The binder covers a largely acidic surface of a bacterial DUF4262 domain-containing protein, made up of a stretch of strand, neighbouring loops and short helical segments with exposed leucines. The binder is a nanobody (VHH), and residues are numbered sequentially along each chain, not by an antibody scheme. All structures and effects on binding described here come from computational prediction, not lab measurement.

Target sequence: MMAKIDWIIHYCSNGVVCNECRKVETGFLQNTCNAHTHGMGKYHHMDFQIVLSLPPKEIGRILNTLGLRVQAGERFQDGDLVSGIYEDCDIRLNEYEETGRTVLRVVIPDKYNVFPEEERCMPVYRLQLLNTEDLYSESGWIS

Starting nanobody: QVQLQESGGGLVQAGGSLRLSCAASGNTSRIYALGWYRQAPGKEREFVAAITRRQFAIYADSVKGRFTISRDNAKNTVYLQMNSLKPEDTAVYYCASGNRRYWGQGTQVTVSS

Here is the predicted structure of the unmutated complex.
């Protein structure tokens, strides 16, 4: 079968407007991002979202890998632990209400395989549990 | 199925204090964070504070230093301690899950001058 990336990855941060979401994001995200797909609806599936501030190539790899698995017939739902994204750990998928739609957020454990809700999780990973709209600084002075 | 129940609202004079509670019940295994939002008449709902199970808290700029969020994991309850209250804090205060899927019914806070 022909594998084809026919969705869009959109990076929304620091005043970048997401045309699909319609919401103007005017604040500054510290230590997080908002990278998400548009187009999984063609496969009757929720779009994916990553908020952990990873290198853009890694974000693209993860989101496109999940998208290609959906295109090939795999279905993901809230609470799934997903192998095959990282060699040494699973990622988790959780439903989030973001900008008027439901997405599957990719929740990534730290390097000790500890998920953000656990006491020993490294601090930078903890923001994955929160809604991005609550994390923006309203000061606007930085940009 | 998750239910969020707020309590502790009321009428207080400016400069006073109130403590709000939000008890979570039902299938709470995937409730990793809880937060407070407020809505004054004629205004959009705004974020106030949120806390994770590990006690990591964030606050809106307008309440930093005056409000403190805390969490009792054994009771699945979060608290919002509101000090140095101002008339502009008057609003209905809602508890919600961090992913915004579950919402309480709200509790009224009125701060009189």
């Amino acid at each position: 079968m022909m594998a084809k990336i026919d969705w869009i990855i959109h990076y929304c941060s620091n005043g970048v407007v997401c045309n699909e979401c319609r919401k103007v994001e005017t604040g500054f995200l510290q230590n997080t991002c908002n990278a998400h797909t548009h187009g999984m609806g063609k496969y009757h599936h929720m779009d994916f979202q990553i908020v952990l501030s990873l290198p853009p190539k890694e974000i693209g790899r993860i989101l496109n890998t999940l998208g290609l698995r959906v295109q090939a017939g795999e279905r993901f739902q809230d609470g799934d632990l997903v192998s095959g994204i990282y060699e040494d750990c699973d990622i988790r998928l959780n439903e989030y209400e973001e900008t008027g739609r439901t997405v599957l957020r990719v929740v990534i454990p730290d390097k000790y395989n500890v998920f953000p809700e656990e006491e020993r999780c490294m601090p930078v990973y903890r923001l994955q549990l929160l809604n991005t709209e609550d994390l923006y600084s309203e000061s606007g002075w930085i940009s | 199925q998750v239910q969020l129940q707020e309590s502790g609202g009321g009428l207080v004079q400016a400069g006073g204090s109130l403590r709000l509670s939000c008890a979570a019940s039902g299938n709470t295994s995937r409730i990793y964070a809880l937060g407070w939002y407020r809505q004054a008449p004629g205004k959009e709902r705004e974020f106030v504070a949120a806390i994770t199970r590990r006690q990591f808290a964030i606050y809106a700029d307008s309440v930093k230093g005056r409000f403190t969020i805390s969490r009792d994991n054994a009771k699945n309850t979060v608290y919002l301690q509101m000090n140095s209250l101002k008339p502009e804090d008057t609003a209905v205060y809602y508890c919600a899950s961090g992913n915004r899927r579950y919402w309480g019914q709200g509790t009224q806070v009125t701060v009189s001058s």

## Variant 1: G98

The first mutation is G to I at position 98 in CDR3, where the glycine makes a backbone-to-backbone hydrogen bond with target N131. It yields a far looser predicted binder than the starting design. The model cannot place the variant with confidence. Probably the two backbones approach too closely to leave room for a branched side chain.

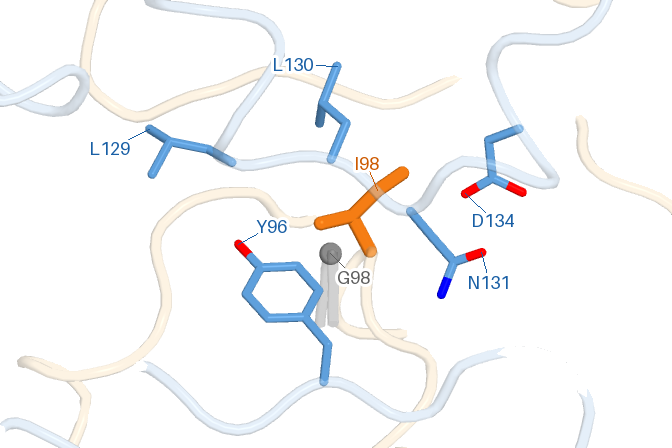
G to I at position 98 overlaid on the earlier pose, with the old residue gray, the new one orange, and target Y96, L129, L130, N131 and D134 blue. Each close-up shows one of several predicted models, with close polar atoms joined by dashes; the text follows the consensus of the predictions, so the two can differ.

## Variant 2: A57

Next is A to T at position 57, a CDR2 residue with no consistent target contact. The complex is likely much looser than with the starting design. No reliable binding arrangement emerges, and the contacts do not explain why.

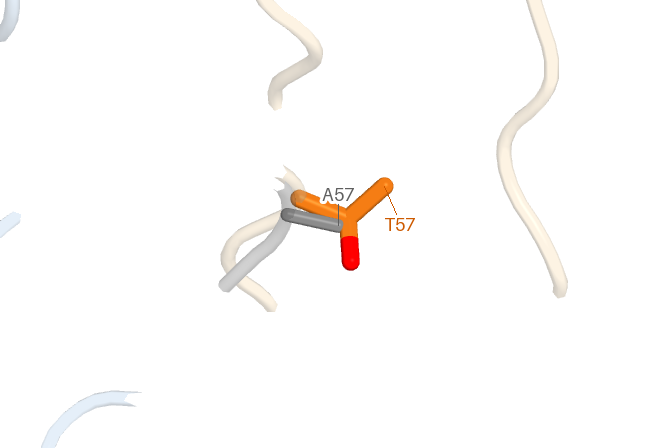
A to T at position 57, with no target residue near enough to draw.

## Variant 3: Q55

Q to G at position 55 changes another CDR2 residue that has no lasting contact with the target. Predicted binding increases, so this becomes the best design so far and G55 is carried forward. The glycine makes no steady contact either. It may let the loop turn more comfortably, but that is a guess.

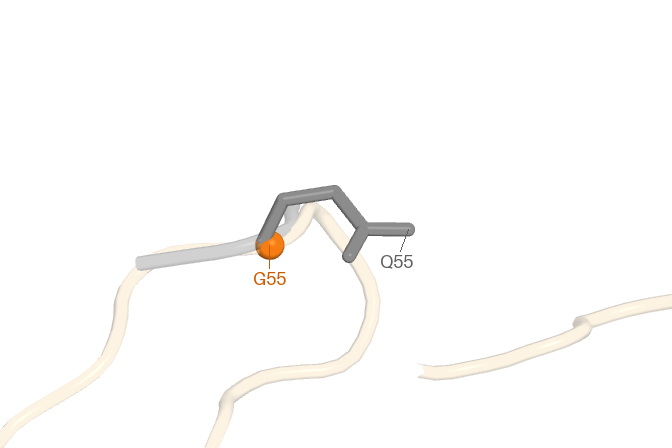
Q to G at position 55, with no target residue within drawing range.

## Variant 4: R100

R to D at position 100 reverses the charge of a CDR3 residue that lies against target N131 and E133 and forms salt bridges with E133 and D134. This variant is predicted to fall far short of the best design so far. It has no dependable pose, plausibly because aspartate replaces attraction to those carboxylates with repulsion.

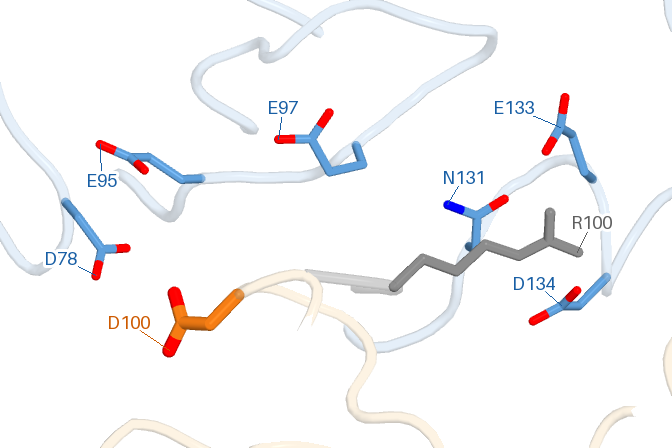
R to D at position 100 overlaid on the earlier pose, near target E97, N131, E133 and D134.

## Variant 5: A57

A to T at position 57 comes up again, now alongside G55, with the alanine still making no regular target contact. The modelled interface binds far worse than that of the best design so far. The threonine grazes target S143, while binder F56 loses its packing against target L127. A beta-branched neighbour may shift F56, which could account for both threonine results.

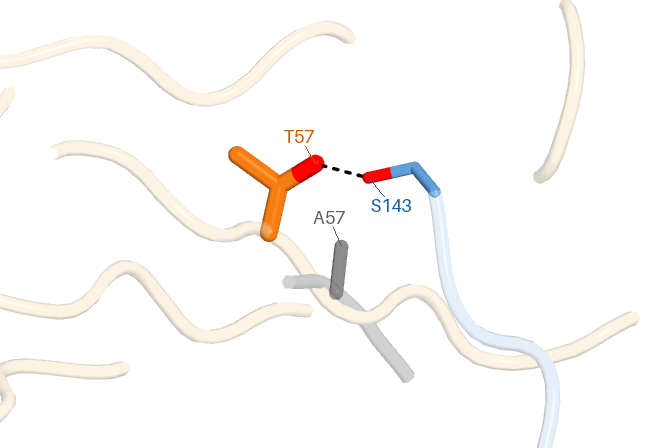
A to T at position 57, with target S143.

## Variant 6: R100

R to F at position 100 puts an aromatic ring in place of the arginine that pairs with target E133 and D134. The mutation is predicted to yield a much looser binder than the best design so far. No convincing pose is found. Phenylalanine supplies bulk but cannot form salt bridges, which suggests that charge matters here.

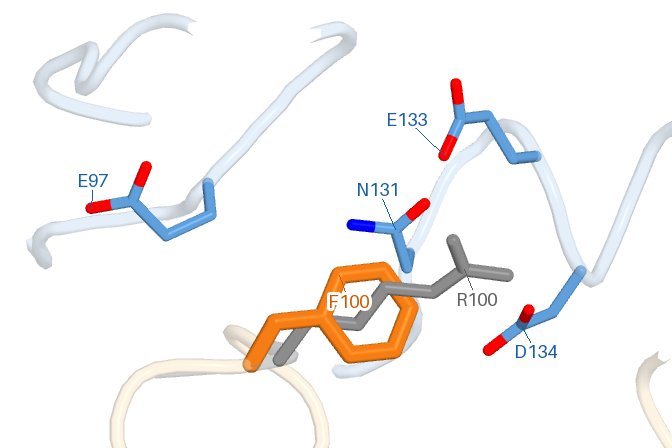
R to F at position 100 overlaid on the earlier pose, near target E97, N131, E133 and D134.

## Variant 7: N99

N to G at position 99 removes a CDR3 side chain. The asparagine hydrogen-bonds to the backbone of target E95, rests on Y96 and pairs backbone to backbone with E97. The resulting complex is likely far looser than with the best design so far, and its geometry is uncertain. Glycine could keep the backbone bond, so the side chain probably helps hold the loop against the target strand.

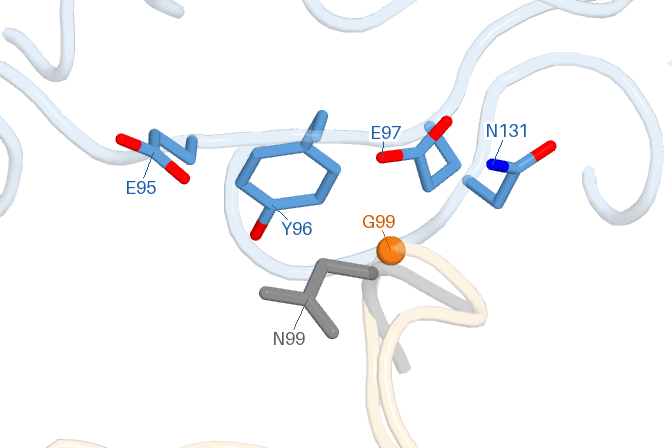
N to G at position 99 overlaid on the earlier pose, near target E95, Y96, E97 and N131.

## Variant 8: Y32

Y to V at position 32 shrinks a CDR1 residue that packs against target R92, E117 and L129. Predicted binding drops steeply relative to the best design so far. The model settles on no clear placement. Valine is presumably too short to bridge three separate segments of the target as tyrosine does.

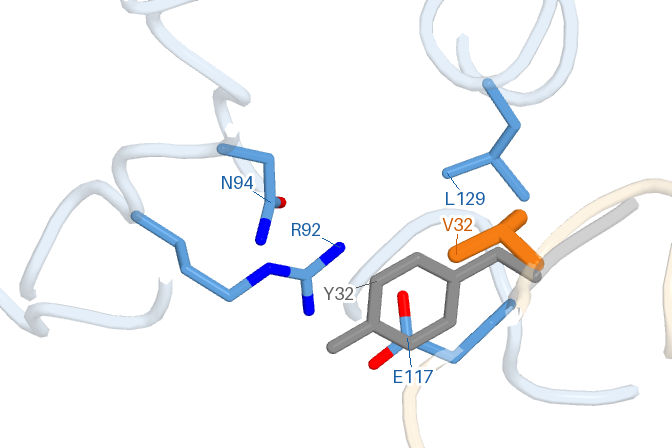
Y to V at position 32 overlaid on the earlier pose, near target R92, N94, E117 and L129.

## Variant 9: Y59

Y to L at position 59 alters the end of CDR2, where the tyrosine has no persistent target contact. In the prediction, this variant badly underperforms the best design so far. The leucine only brushes target S139, which does not explain so large a loss.

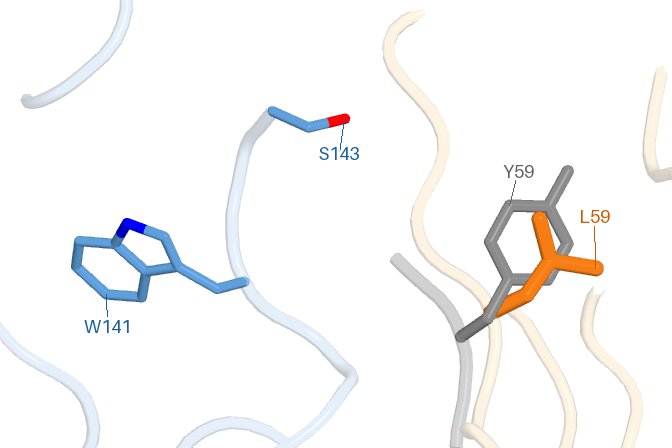
Y to L at position 59, with target W141 and S143.

## Variant 10: R100

R to Y at position 100 offers a ring and a hydroxyl where arginine forms salt bridges with target E133 and D134. The interface is computed to bind far worse than in the best design so far. The nanobody adopts a different pose, with the tyrosine hydrogen-bonding to target E118 and R120 and leaning on E118. These new contacts apparently cannot make up for the lost charge pairing.

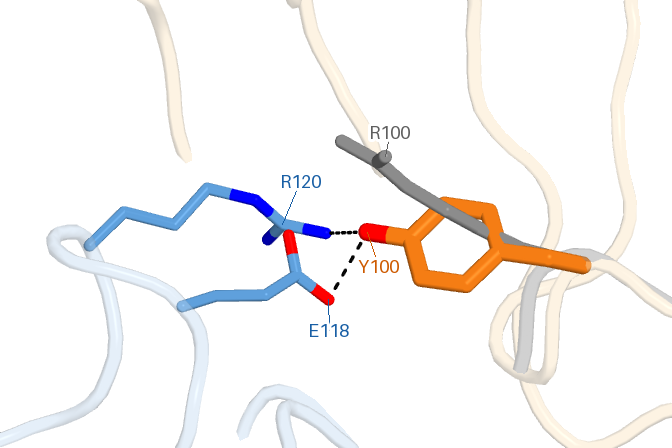
R to Y at position 100, with the earlier binder overlaid on the variant's pose, near target E118 and R120.

## Variant 11: G98

G to R at position 98 adds a long cationic side chain where the binder backbone bonds to target N131. This gives a far weaker predicted binder than the best design so far, with no trustworthy pose. Since arginine and isoleucine fare alike despite their different chemistry, lack of space is the likely problem.

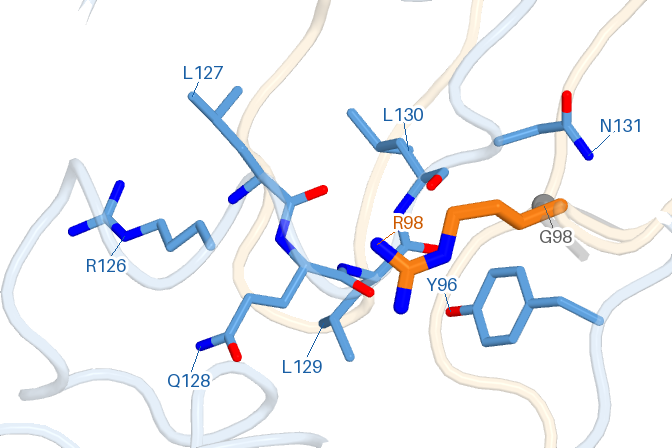
G to R at position 98 overlaid on the earlier pose, near target Y96 and R126 through N131.

## Variant 12: F56

F to R at position 56 replaces the CDR2 ring that sits on target R126, L127 and L130. The complex is expected to be much looser than with the best design so far. Its arrangement is unresolved. Arginine probably covers the leucines poorly, and it would bring positive charge close to target R126.

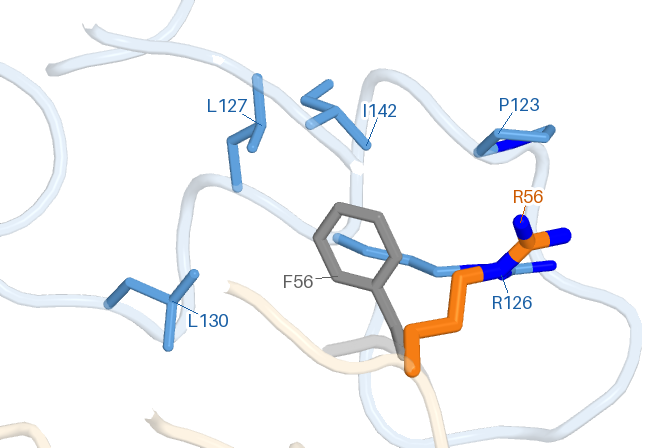
F to R at position 56 overlaid on the earlier pose, near target P123, R126, L127, L130 and I142.

## Variant 13: R30

R to L at position 30 affects the CDR1 arginine that touches target D78 and forms a salt bridge with it. Computed binding falls sharply compared with the best design so far. The variant cannot be placed reliably, suggesting that this charge pair is an anchor that nonpolar contact cannot replace.

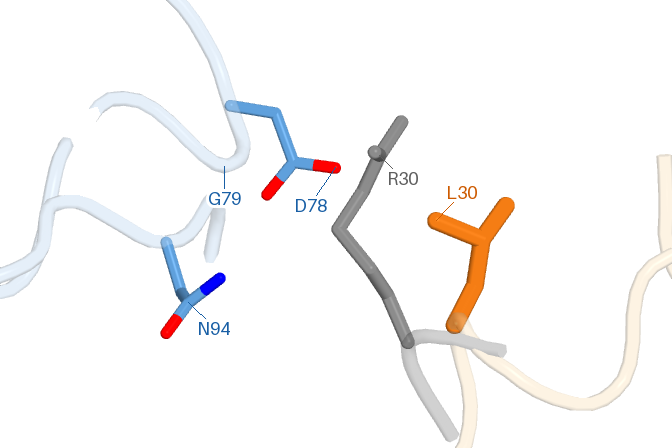
R to L at position 30 overlaid on the earlier pose, near target D78, G79 and N94.

## Variant 14: Y59

Y to R at position 59 revisits the CDR2 tyrosine that lacks a steady target partner. This variant roughly matches the best design so far in predicted binding, and the tyrosine stays. A backbone hydrogen bond links binder R59 to target S139, and binder I58 gains packing on target W141, without a clear net benefit. Given the leucine result, this position may prefer a long side chain with a polar tip.

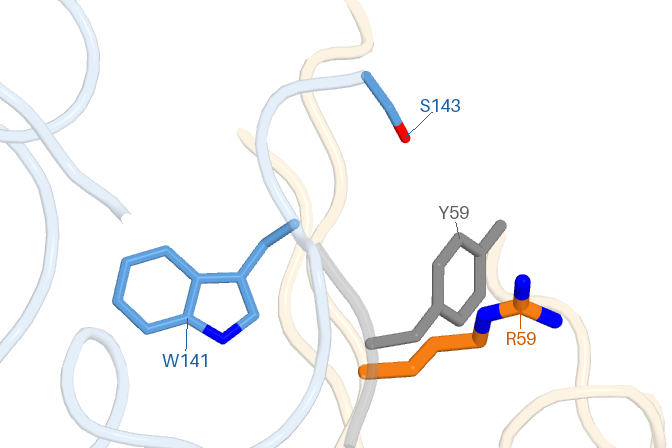
Y to R at position 59, with target W141 and S143.

## Variant 15: T52

T to G at position 52 strips away a small CDR2 side chain that rests against target L129. The modelled interface binds worse than in the best design so far, though the loss is milder than the earlier ones. Glycine keeps no stable target contact, so the cost probably reflects the missing packing.

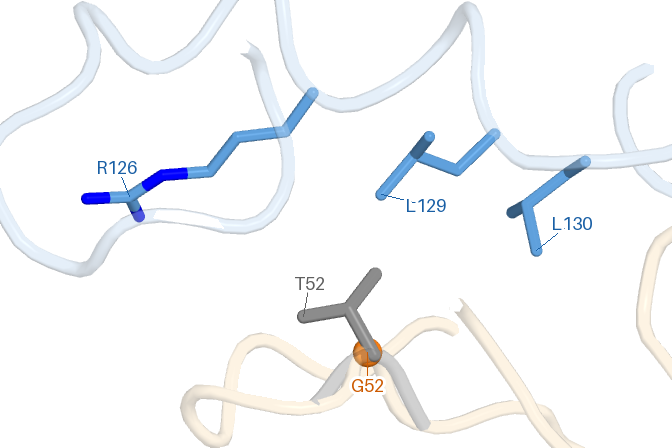
T to G at position 52, with target R126, L129 and L130.

## Variant 16: R54

R to G at position 54 removes a CDR2 arginine lying against target E118 and E119. The mutation yields a far tighter predicted binder, and the variant carrying G54 and G55 becomes the best design so far. Binder G54 makes a backbone-to-backbone hydrogen bond with target E117. The arginine has no salt bridge to lose despite its acidic neighbours, and glycine likely lets the loop approach or bend enough for the backbones to pair.

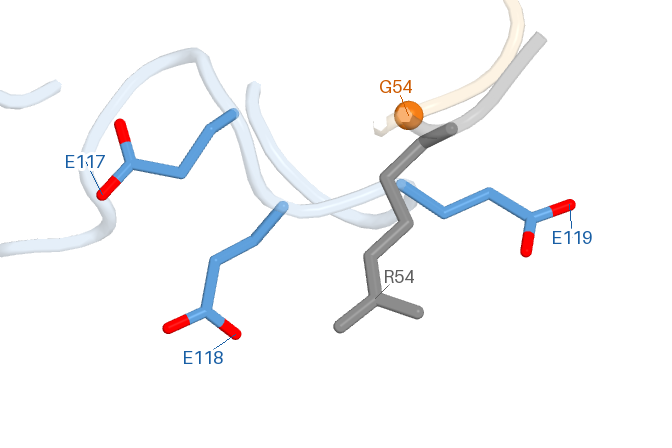
R to G at position 54, with target E117, E118 and E119.

## Variant 17: R100

R to L at position 100 is made on this new background, where the arginine still touches target N131 and pairs with E133 and D134. The complex is likely far looser than with the best design so far. No well-defined pose results. As with the other replacements here, losing the positive charge is the simplest explanation.

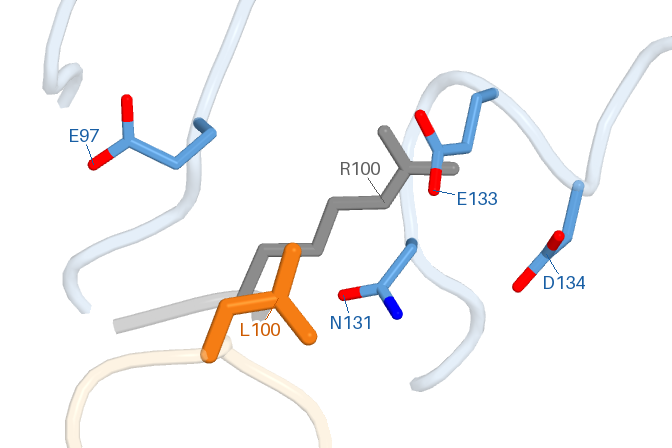
R to L at position 100, with target E97, N131, E133 and D134.

## Variant 18: N99

N to L at position 99 puts a similarly sized nonpolar residue where asparagine bonds to the backbone of target E95 and E97 and contacts Y96. Predicted binding decreases greatly from the best design so far, and the model finds no secure placement. Together with the glycine result, this points to a need for the amide's hydrogen bonding.

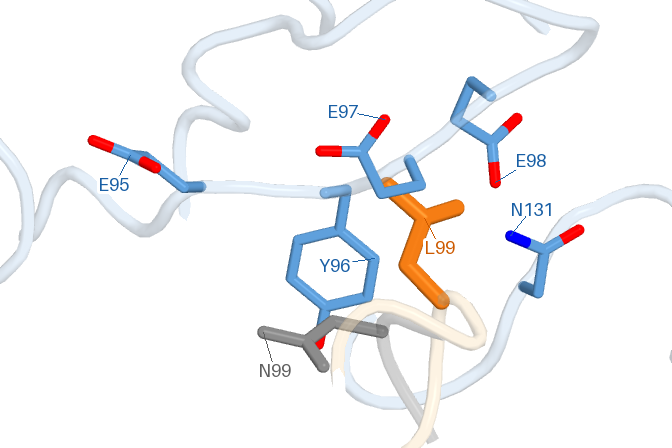
N to L at position 99 overlaid on the earlier pose, near target E95, Y96, E97, E98 and N131.

## The resulting design

The best design overall is variant 16, which combines Q to G at position 55 with R to G at position 54. It is predicted to bind far better than the starting nanobody, and its interface is modelled with confidence.

Final sequence: QVQLQESGGGLVQAGGSLRLSCAASGNTSRIYALGWYRQAPGKEREFVAAITRGGFAIYADSVKGRFTISRDNAKNTVYLQMNSLKPEDTAVYYCASGNRRYWGQGTQVTVSS

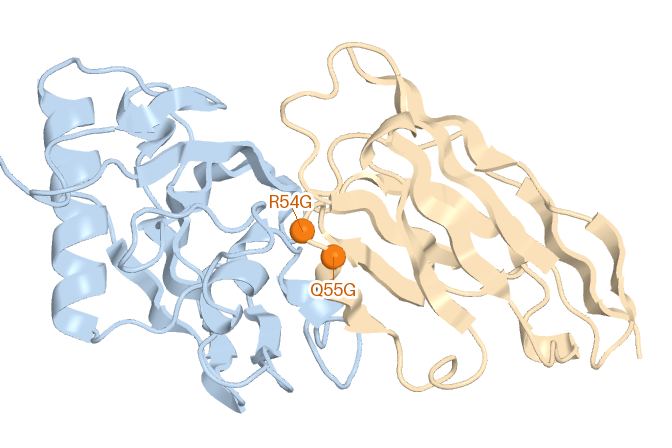
The whole final complex, with the target pale blue, the binder pale orange and the changed positions 54 and 55 as orange spheres.

The predictions favor arginines where they form salt bridges: binder R30 with target D78, and binder R100 with target E133 and D134. In CDR3 they also favor glycine at 98, against the backbone of target N131, and asparagine at 99, along target E95 to E97. The target's leucines are best covered by aromatic binder residues at 32 and 56, helped by threonine at 52. Glycine is preferred at binder position 54, where it pairs with the backbone of target E117, and at 55.

Other contacts are present but untested by mutation. Binder R101 forms a salt bridge with target E95, framework Y37 and F47 meet target D134, and binder I58 lies against target L130, D134 and L135.

On these predictions, avoid bulk at binder position 98, losing the amide at 99, losing the positive charge at 30 or 100, and giving up the rings at 32 and 56. Threonine at 57 and leucine at 59 are also disfavored, even though the original residues make no steady target contact. Acidic as this surface is, the predictions reward positive charge only where it has room and a well-placed partner.